The target was the archaeal large ribosomal subunit protein uL18.

Target sequence: MQFNRKIHGRTDYRKRLSLVKSRLPRLVVRKSLKNTLAQIIEFHENGDKIILSASTKELEKKYGLKASKKNIPSAYLLGILVGKKALAKGIKKVILDIGLYRNIKGSRLYAVLKGSIDAGLDIPHSKEVLPSQDRLEGKHILDYYQKAKKEYNIPDLGKHINEIKAKIIK

Starting minibinder sequence: MSEYEPVDELEPDEKADVVADLLEDEERYFEHMDEAIDEYAERYGLEDPEGYKERQRAAIKRLLEEYRQ

A model of the two together, with the target as the first chain:
Amino acid sequence: MQFNRKIHGRTDYRKRLSLVKSRLPRLVVRKSLKNTLAQIIEFHENGDKIILSASTKELEKKYGLKASKKNIPSAYLLGILVGKKALAKGIKKVILDIGLYRNIKGSRLYAVLKGSIDAGLDIPHSKEVLPSQDRLEGKHILDYYQKAKKEYNIPDLGKHINEIKAKIIK
Amino acid sequence: MSEYEPVDELEPDEKADVVADLLEDEERYFEHMDEAIDEYAERYGLEDPEGYKERQRAAIKRLLEEYRQ
């Protein structure tokens, strides 16, 4: 064991512990003004390396997503896409990184997690954090629009989400 | 850095996501929010974390009240 008492006692212990826990690639979810972005990032001594990425803009342009690019269903589809890309590159296991995207209440972050797990990626998590199927299909969104007396743009949001999912998986 | 977005400026789909979480368990929602803000403040630094929590709580409760009318 290579323990340096002076470094351990005077160094930022949290930073050192974080580096040990982050040896696996990290799934990072980022919010932009118009889109949600998911990245797989690998730790390196000279800085993190972005291995691959997926975005809800890609879902719109390549897979025909017509719903919002900043809601729970789009985050779920994003998770499926980034998970598929990771597996195609031989990446089987990652750690979810929540440090940069805290203020979503976790819903969007955990929707991406669920999508990546459904794609087959191994990501340690508590089962309690995963969104319900109704939430992933956007039933709460339709309920919100109905209560607000607003028309929703897509006749059957759940069907649309499932159709896009099938295109990603294919 | 626009990591915080006021609840009033959210798109309707984003507001729907927030409302659904609140309706499921309001107390748990705010507990998770407080924990997340505290962890962020500890890791990256944040001016006035408690004020941040208060402003978010007020805006979120207002959104829920508007939805229930």
């Amino acid at each position: 064991m290579q323990f340096n008492r002076k470094i351990h006692g005077r160094t930022d212990y949290r930073k050192r512990l974080s580096l040990v826990k982050s040896r696996l690639p990290r799934l990072v979810v980022r919010k932009s003004l118009k889109n949600t972005l998911a990245q797989i990032i690998e730790f390196h001594e000279n800085g993190d390396k972005i291995i691959l990425s997926a975005s809800t803009k890609e879902l719109e342009k390549k897979y025909g997503l017509k719903a919002s690019k900043k809601n729970i269903p789009s985050a779920y589809l994003l998770g499926i896409l980034v998970g598929k890309k990771a597996l195609a590159k031989g990446i089987k296991k990652v750690i979810l990184d929540i440090g940069l995207y805290r203020n979503i209440k976790g819903s969007r972050l955990y929707a991406v997690l669920k999508g990546s797990i459904d794609a087959g990626l191994d990501i340690p998590h508590s089962k309690e954090v995963l969104p319900s199927q109704d939430r992933l299909e956007g039933k709460h969104i339709l309920d919100y629009y109905q209560k607000a007396k607003k028309e929703y743009n897509i006749p059957d949001l759940g069907k649309h989400i499932n159709e896009i999912k099938a295109k990603i998986i294919k | 850095m626009s990591e915080y977005e006021p609840v009033d400026e959210l798109e309707p789909d984003e507001k729907a996501d927030v409302v659904a979480d609140l309706l499921e368990d309001e107390e748990r929602y705010f507990e998770h929010m407080d924990e997340a803000i505290d962890e962020y403040a500890e890791r990256y630094g944040l001016e006035d974390p408690e004020g941040y929590k208060e402003r978010q709580r007020a805006a979120i409760k207002r959104l829920l009240e508007e939805y229930r009318q």

All structures and binding effects described here came from computation, not from measurement.

## Mutant 1: A20->P/E24->D

A20->P/E24->D was predicted to weaken binding relative to the starting design. Both replacements lay in the binder's first helix. Proline rested against the target's R135 and H140, as alanine had, but the shorter D24 lost the salt bridge from E24 to target R135. A new backbone hydrogen bond between binder D17 and that arginine apparently did not compensate. Either the missing bridge or proline's tendency to distort a helix could have been responsible. The starting design remained the current lead.

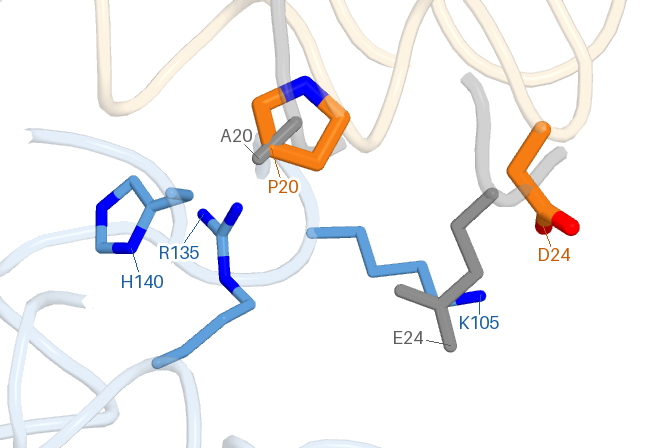
A20->P/E24->D near target K105, R135 and H140, with old side chains in gray, new ones in orange and target residues in blue. In every panel, a dashed line is a polar contact in that particular model; some don't hold up in repeat predictions, and the text doesn't count them.

## Mutant 2: E24->Y/R43->I

With E24->Y/R43->I on the binder, predicted affinity decreased relative to the current lead. Tyrosine, being uncharged, gave up the salt bridge to target R135. In the second helix, position 43 merely went from grazing target G99 to grazing L100. The binder shifted, bringing its E39 against target L100 and its L63 against target Y144. Loss of the bridge was again a plausible cause, though not an isolated one.

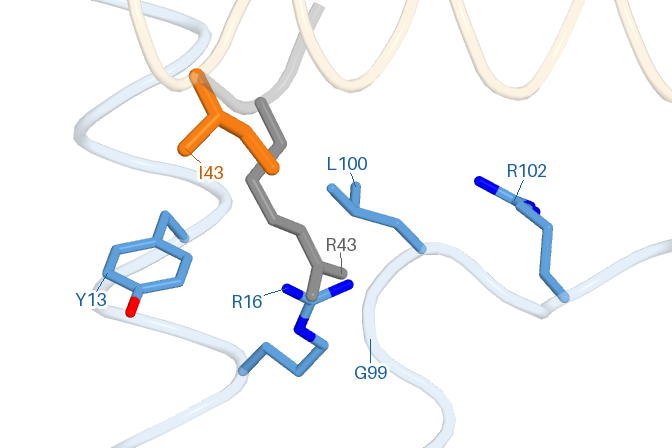
R43->I near target G99, L100 and R102.

## Mutant 3: K15->I/A16->G/E39->L

K15->I/A16->G/E39->L greatly weakened modelled binding. In the current lead, first-helix residues K15 and A16 both lay against target Y144, with A16 also meeting I141, while E39 in the second helix only brushed target I98. The mutant could not be placed reliably on the target, so its contacts were unknown. Glycine may have removed a useful methyl group and loosened the helix, but its effect could not be separated from the others.

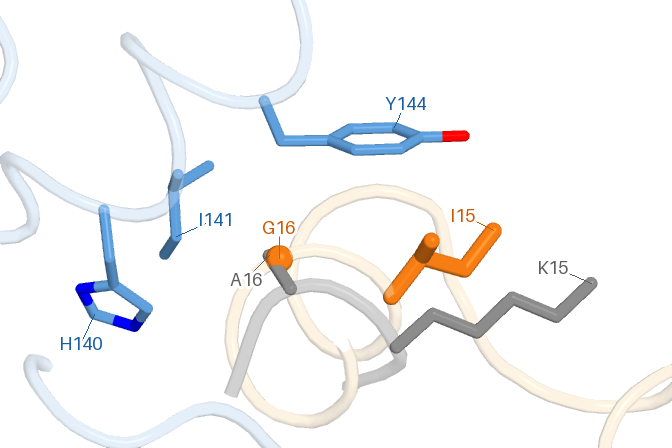
K15->I/A16->G beside target H140, I141 and Y144.

## Mutant 4: E5->T/E39->L

The E5->T/E39->L mutant was expected to bind about as tightly as the current lead. In the binder's opening loop, threonine turned a salt bridge with target K31 into a hydrogen bond. The pose moved, and binder L39 settled against target Y101. The two changes may have offset each other, or neither may have mattered much, and they were not kept.

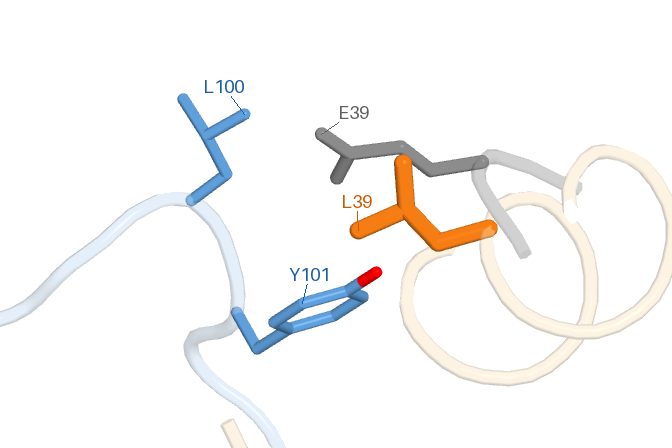
E39->L near target L100 and Y101, with the old binder superimposed on the new pose.

## Mutant 5: A36->Q/R68->E

The computed affinity of A36->Q/R68->E seemed much the same as that of the current lead. In the second helix, the longer Q36 just reached target R102 and I104, where alanine had made no lasting contact. In the third, position 68 only skimmed target K147 whichever charge it carried. Both positions appeared peripheral, and the current lead stood.

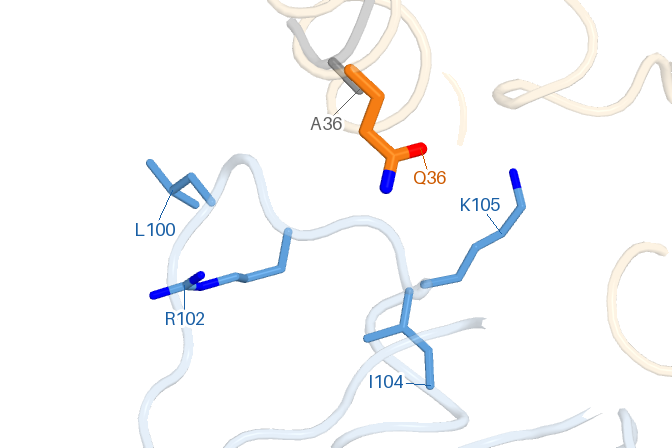
A36->Q near target R102 and I104, with the old binder overlaid on the new pose.

## Mutant 6: D13->N/E39->Q

D13->N/E39->Q was predicted to weaken binding severely. D13, in the binder's first helix, had nestled against target S68 and N71 and formed hydrogen bonds with N71, Y145 and Y152. No dependable complex emerged for the mutant. Asparagine preserves the size of aspartate but removes its charge and exchanges an acceptor oxygen for a donor group, which could have upset this network. Binder E39 had little contact and had been replaced without evident cost in mutant 4, so suspicion fell mainly on position 13.

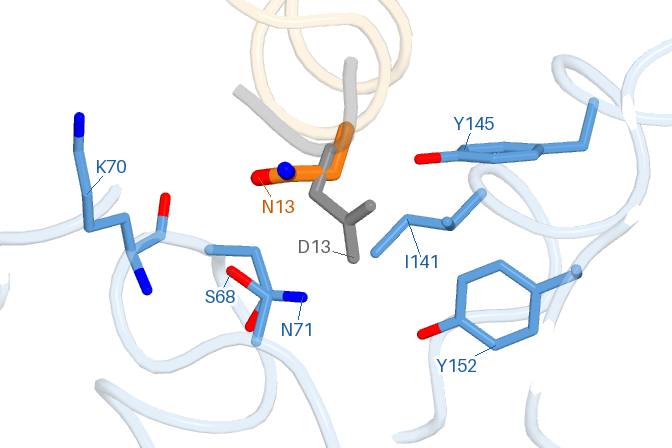
D13->N among target S68, N71, Y145 and Y152.

## Mutant 7: R28->L/A36->P

With R28->L/A36->P in the binder's second helix, modelled affinity fell below that of the current lead. Leucine could not reproduce the hydrogen bond from arginine to the backbone of target E128. Position 36 had no stable contact as either alanine or proline, but proline may have bent the helix. The binder moved on the target, and either replacement could have contributed.

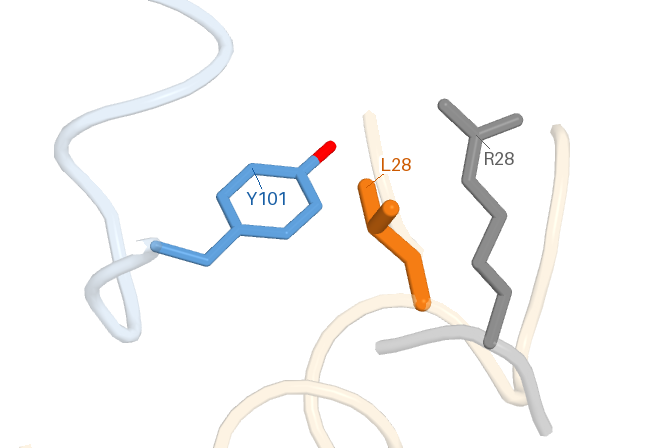
R28->L with target Y101, the old binder superimposed on the new pose.

## Mutant 8: E14->D/D21->A/R43->M

E14->D/D21->A/R43->M weakened predicted binding. In the first helix, E14 had formed salt bridges with target K31, K70 and R108, whereas aspartate, one carbon shorter, scarcely reached R108. Alanine at 21 surrendered a hydrogen bond to target S107 and a bridge to R135. Binder M43 only brushed target L100 and Y101.

As the pose changed, binder A16 gained contact with target H140, but D13 left target S68 and D17 lost its hydrogen bond to the backbone of target I72. Trimming two acids that faced a basic surface was the likeliest explanation.

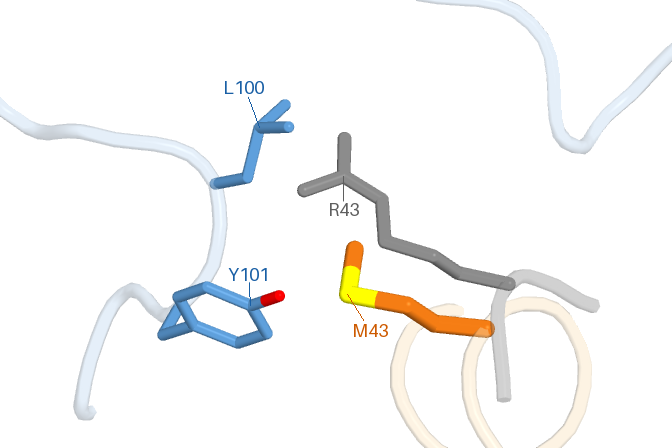
R43->M beside target L100 and Y101, with the old binder overlaid on the new pose.

## Mutant 9: E14->D/D17->W/Q56->H

The E14->D/D17->W/Q56->H mutant was expected to bind far less tightly than the current lead, and it yielded no trustworthy pose. Binder D17 had fitted against target I72, hydrogen bonding to its backbone and to H140. Tryptophan was probably too bulky for this polar site, and shortening E14 may have added to the damage. Q56, in the third helix, had made only glancing contact with target N103.

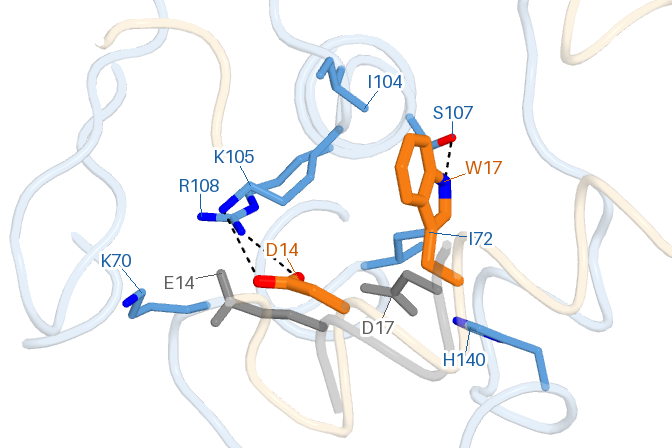
E14->D/D17->W among target K70, I72, R108 and H140.

## Mutant 10: E14->I/K15->I/D17->S

For E14->I/K15->I/D17->S, computed affinity appeared far lower than for the current lead. The binder had no well-defined placement, leaving only the old contacts as a guide. Isoleucine at 14 could form none of glutamate's salt bridges with target K31, K70 and R108. That loss may have been compounded by altering the side chains that met target Y144 and I72.

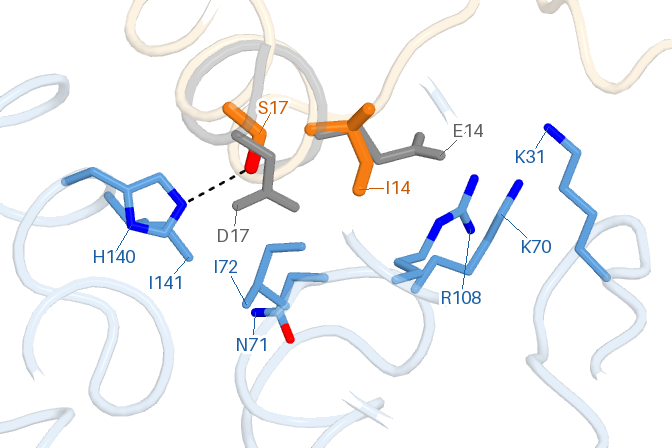
E14->I/D17->S near target K31, K70, I72, R108 and H140.

## Mutant 11: D21->E/H32->L/Q56->N

D21->E/H32->L/Q56->N was predicted to leave binding essentially unchanged. Binder E21 kept the hydrogen bond to target S107 but not the bridge to R135. L32, in the second helix, came within grazing distance of target R102, while N56 lost a faint contact with target N103. New packing of binder A36 on target N103 and binder E39 on target L100 may have balanced the missing bridge. The replacements were not retained.

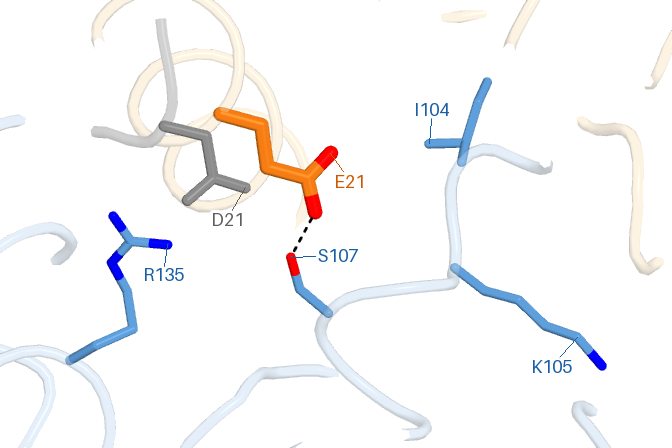
D21->E beside target S107 and R135.

## Mutant 12: K15->I/A16->W/Q56->H

With K15->I/A16->W/Q56->H on the binder, predicted affinity dropped sharply relative to the current lead, and no reliable arrangement of the complex was found. The small A16 had been tucked against target I141 and Y144, where tryptophan probably lacked room. However, both replacements of A16 had come with K15->I, which was also present in mutant 10. A branched side chain at 15, beside target Y144, was therefore an equally possible cause.

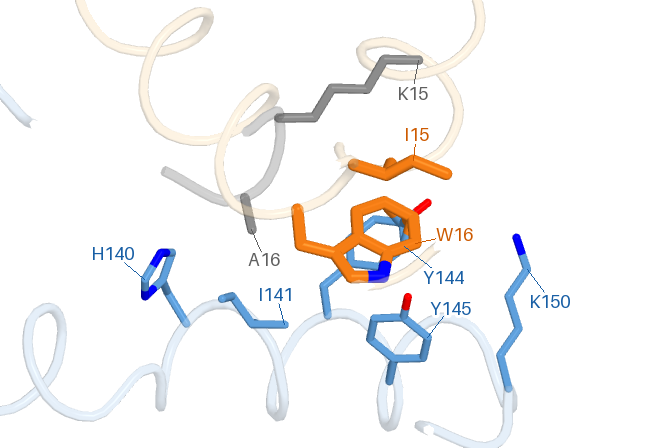
K15->I/A16->W near target I141, Y144 and Y145.

## Mutant 13: D17->S/M33->G

D17->S/M33->G left modelled binding about where it was. Serine preserved the hydrogen bond to target H140 but lost the contacts with I72, and in the altered pose binder A16 also leaned on target H140. Position 33, in the second helix, had no persistent contact before or after. The mutant was not adopted, but it suggested that the large loss in mutant 10 owed more to the isoleucines than to serine.

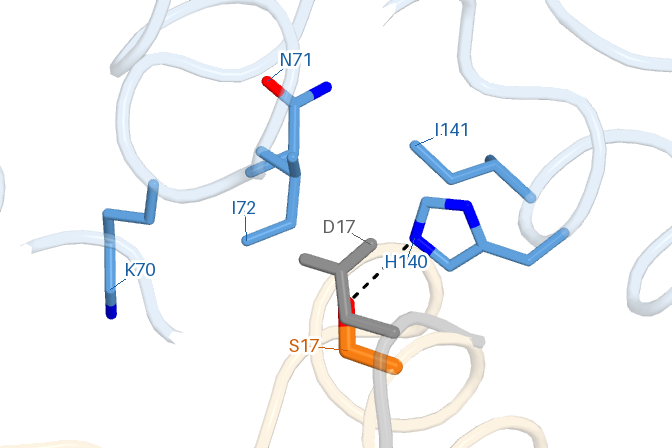
D17->S beside target N71, I72 and H140.

## Mutant 14: Y4->S/D17->E

The Y4->S/D17->E mutant was expected to bind more tightly than the current lead. Glutamate kept the hydrogen bonds to the target's I72 backbone and H140, lay against N71, I72 and H140, and added a salt bridge to R135. Its extra methylene apparently carried the charge within reach of the arginine without sacrificing the old partners. Position 4, in the opening loop, made no steady contact in either form.

The binder shifted, losing the bridges from its E5 and E14 to target K31 and the hydrogen bond from its D13 to target Y152, so these seemed dispensable. The contacts pointed to E17 as the source of the gain, although it was not tested alone. Both replacements were carried forward in the new current lead.

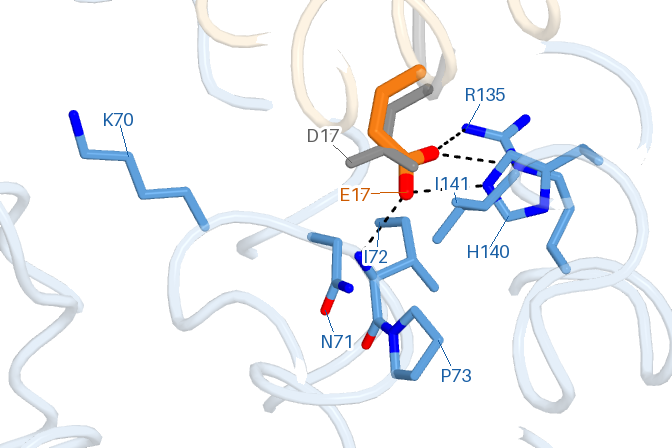
D17->E among target N71, I72, R135 and H140.

## Mutant 15: R55->K/K61->E/L63->V

The computed affinity of R55->K/K61->E/L63->V came out higher than that of the current lead. All three lay in the third helix, and their own contacts did not explain the gain: positions 55 and 61 had no steady partner, and 63 only skimmed target Y144 before and after.

The pose changed, however. Binder E66 now rested on target A148 and formed a salt bridge with K150, while binder Y67 gained a hydrogen bond to target D143. The replacements may have acted indirectly, by reseating the helix. This mutant became the current lead.

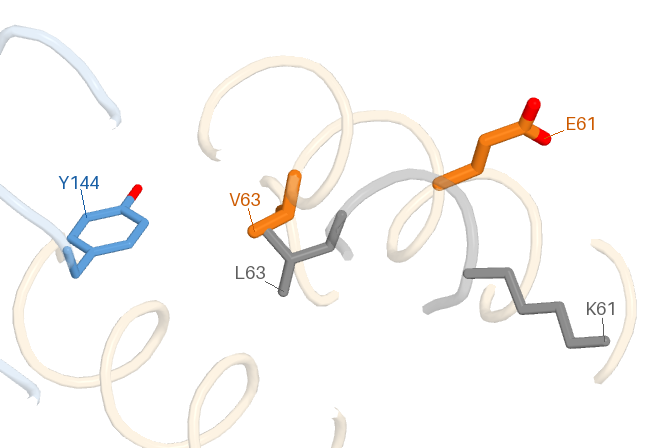
K61->E/L63->V shown with target Y144.

## Mutant 16: S4->Y/H32->Q

S4->Y/H32->Q was predicted to make little difference to binding, and the current lead was kept. Restoring tyrosine removed a slight contact that S4 had by then made with target K105. Glutamine at 32 sat against target N103, where histidine had only brushed N103 and I104. Elsewhere, binder S2 gained a hydrogen bond to target K31, and binder E14 lost its bridge to target R108. The tolerated reversion supported the inference that E17 had driven the gain in mutant 14.

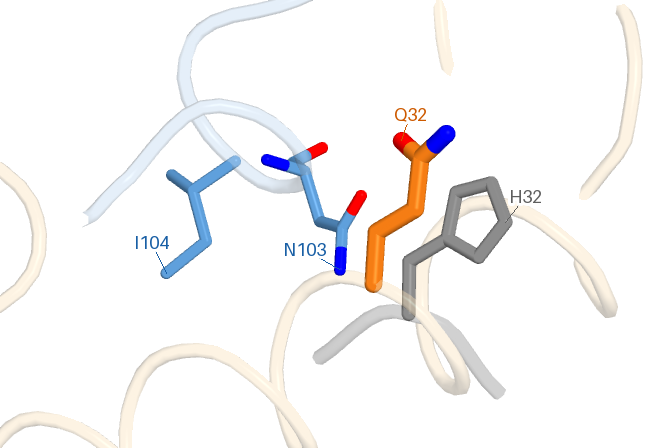
H32->Q beside target N103 and I104.

## What the predictions favored

The best design overall was mutant 15, which carried Y4->S/D17->E/R55->K/K61->E/L63->V. It was predicted to bind far better than the starting design, with a confidently modelled interface.

Final sequence: MSESEPVDELEPDEKAEVVADLLEDEERYFEHMDEAIDEYAERYGLEDPEGYKEKQRAAIERVLEEYRQ

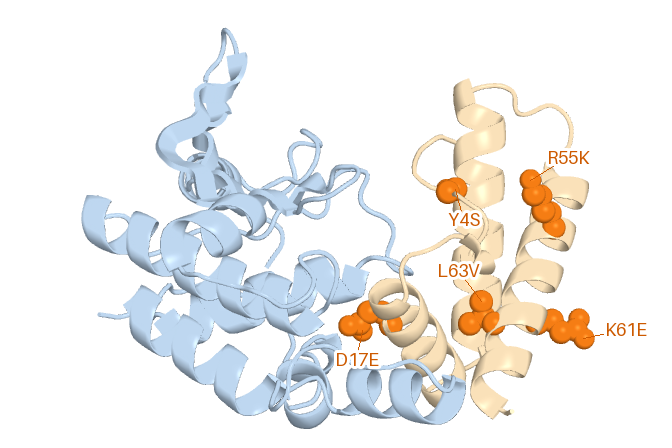
The whole final complex, with the target in pale blue, the binder in pale orange and the side chains that differ from the start as orange spheres.

The predictions favored an acidic first helix facing the target's basic and polar groups. Binder D13 hydrogen bonded to target N71 and Y145, E14 paired with target K70 and R108, and D21 engaged target S107 and R135. Glutamate appeared the best of the residues tried at 17, linking target I72, R135 and H140. Alongside these acids, binder K15, A16, V19 and A20 covered the target surface around H140, I141 and Y144, with small, helix-forming alanines retained at 16 and 20.

The other helices added support. In the third, acidic E66 and aromatic Y67 met the target between D143 and K150. In the more tolerant second, Y29, E39 and R43 met target I104, R102 and L100, respectively.

The predictions disfavored mutants that neutralized binder D13, shortened or removed the acid at 14, removed it at 21, or replaced E24 or R28. The same held for isoleucine at 15, glycine at 16, tryptophan at 16 or 17, and proline within a helix. Because these replacements came in combinations, each individual caution remained an inference.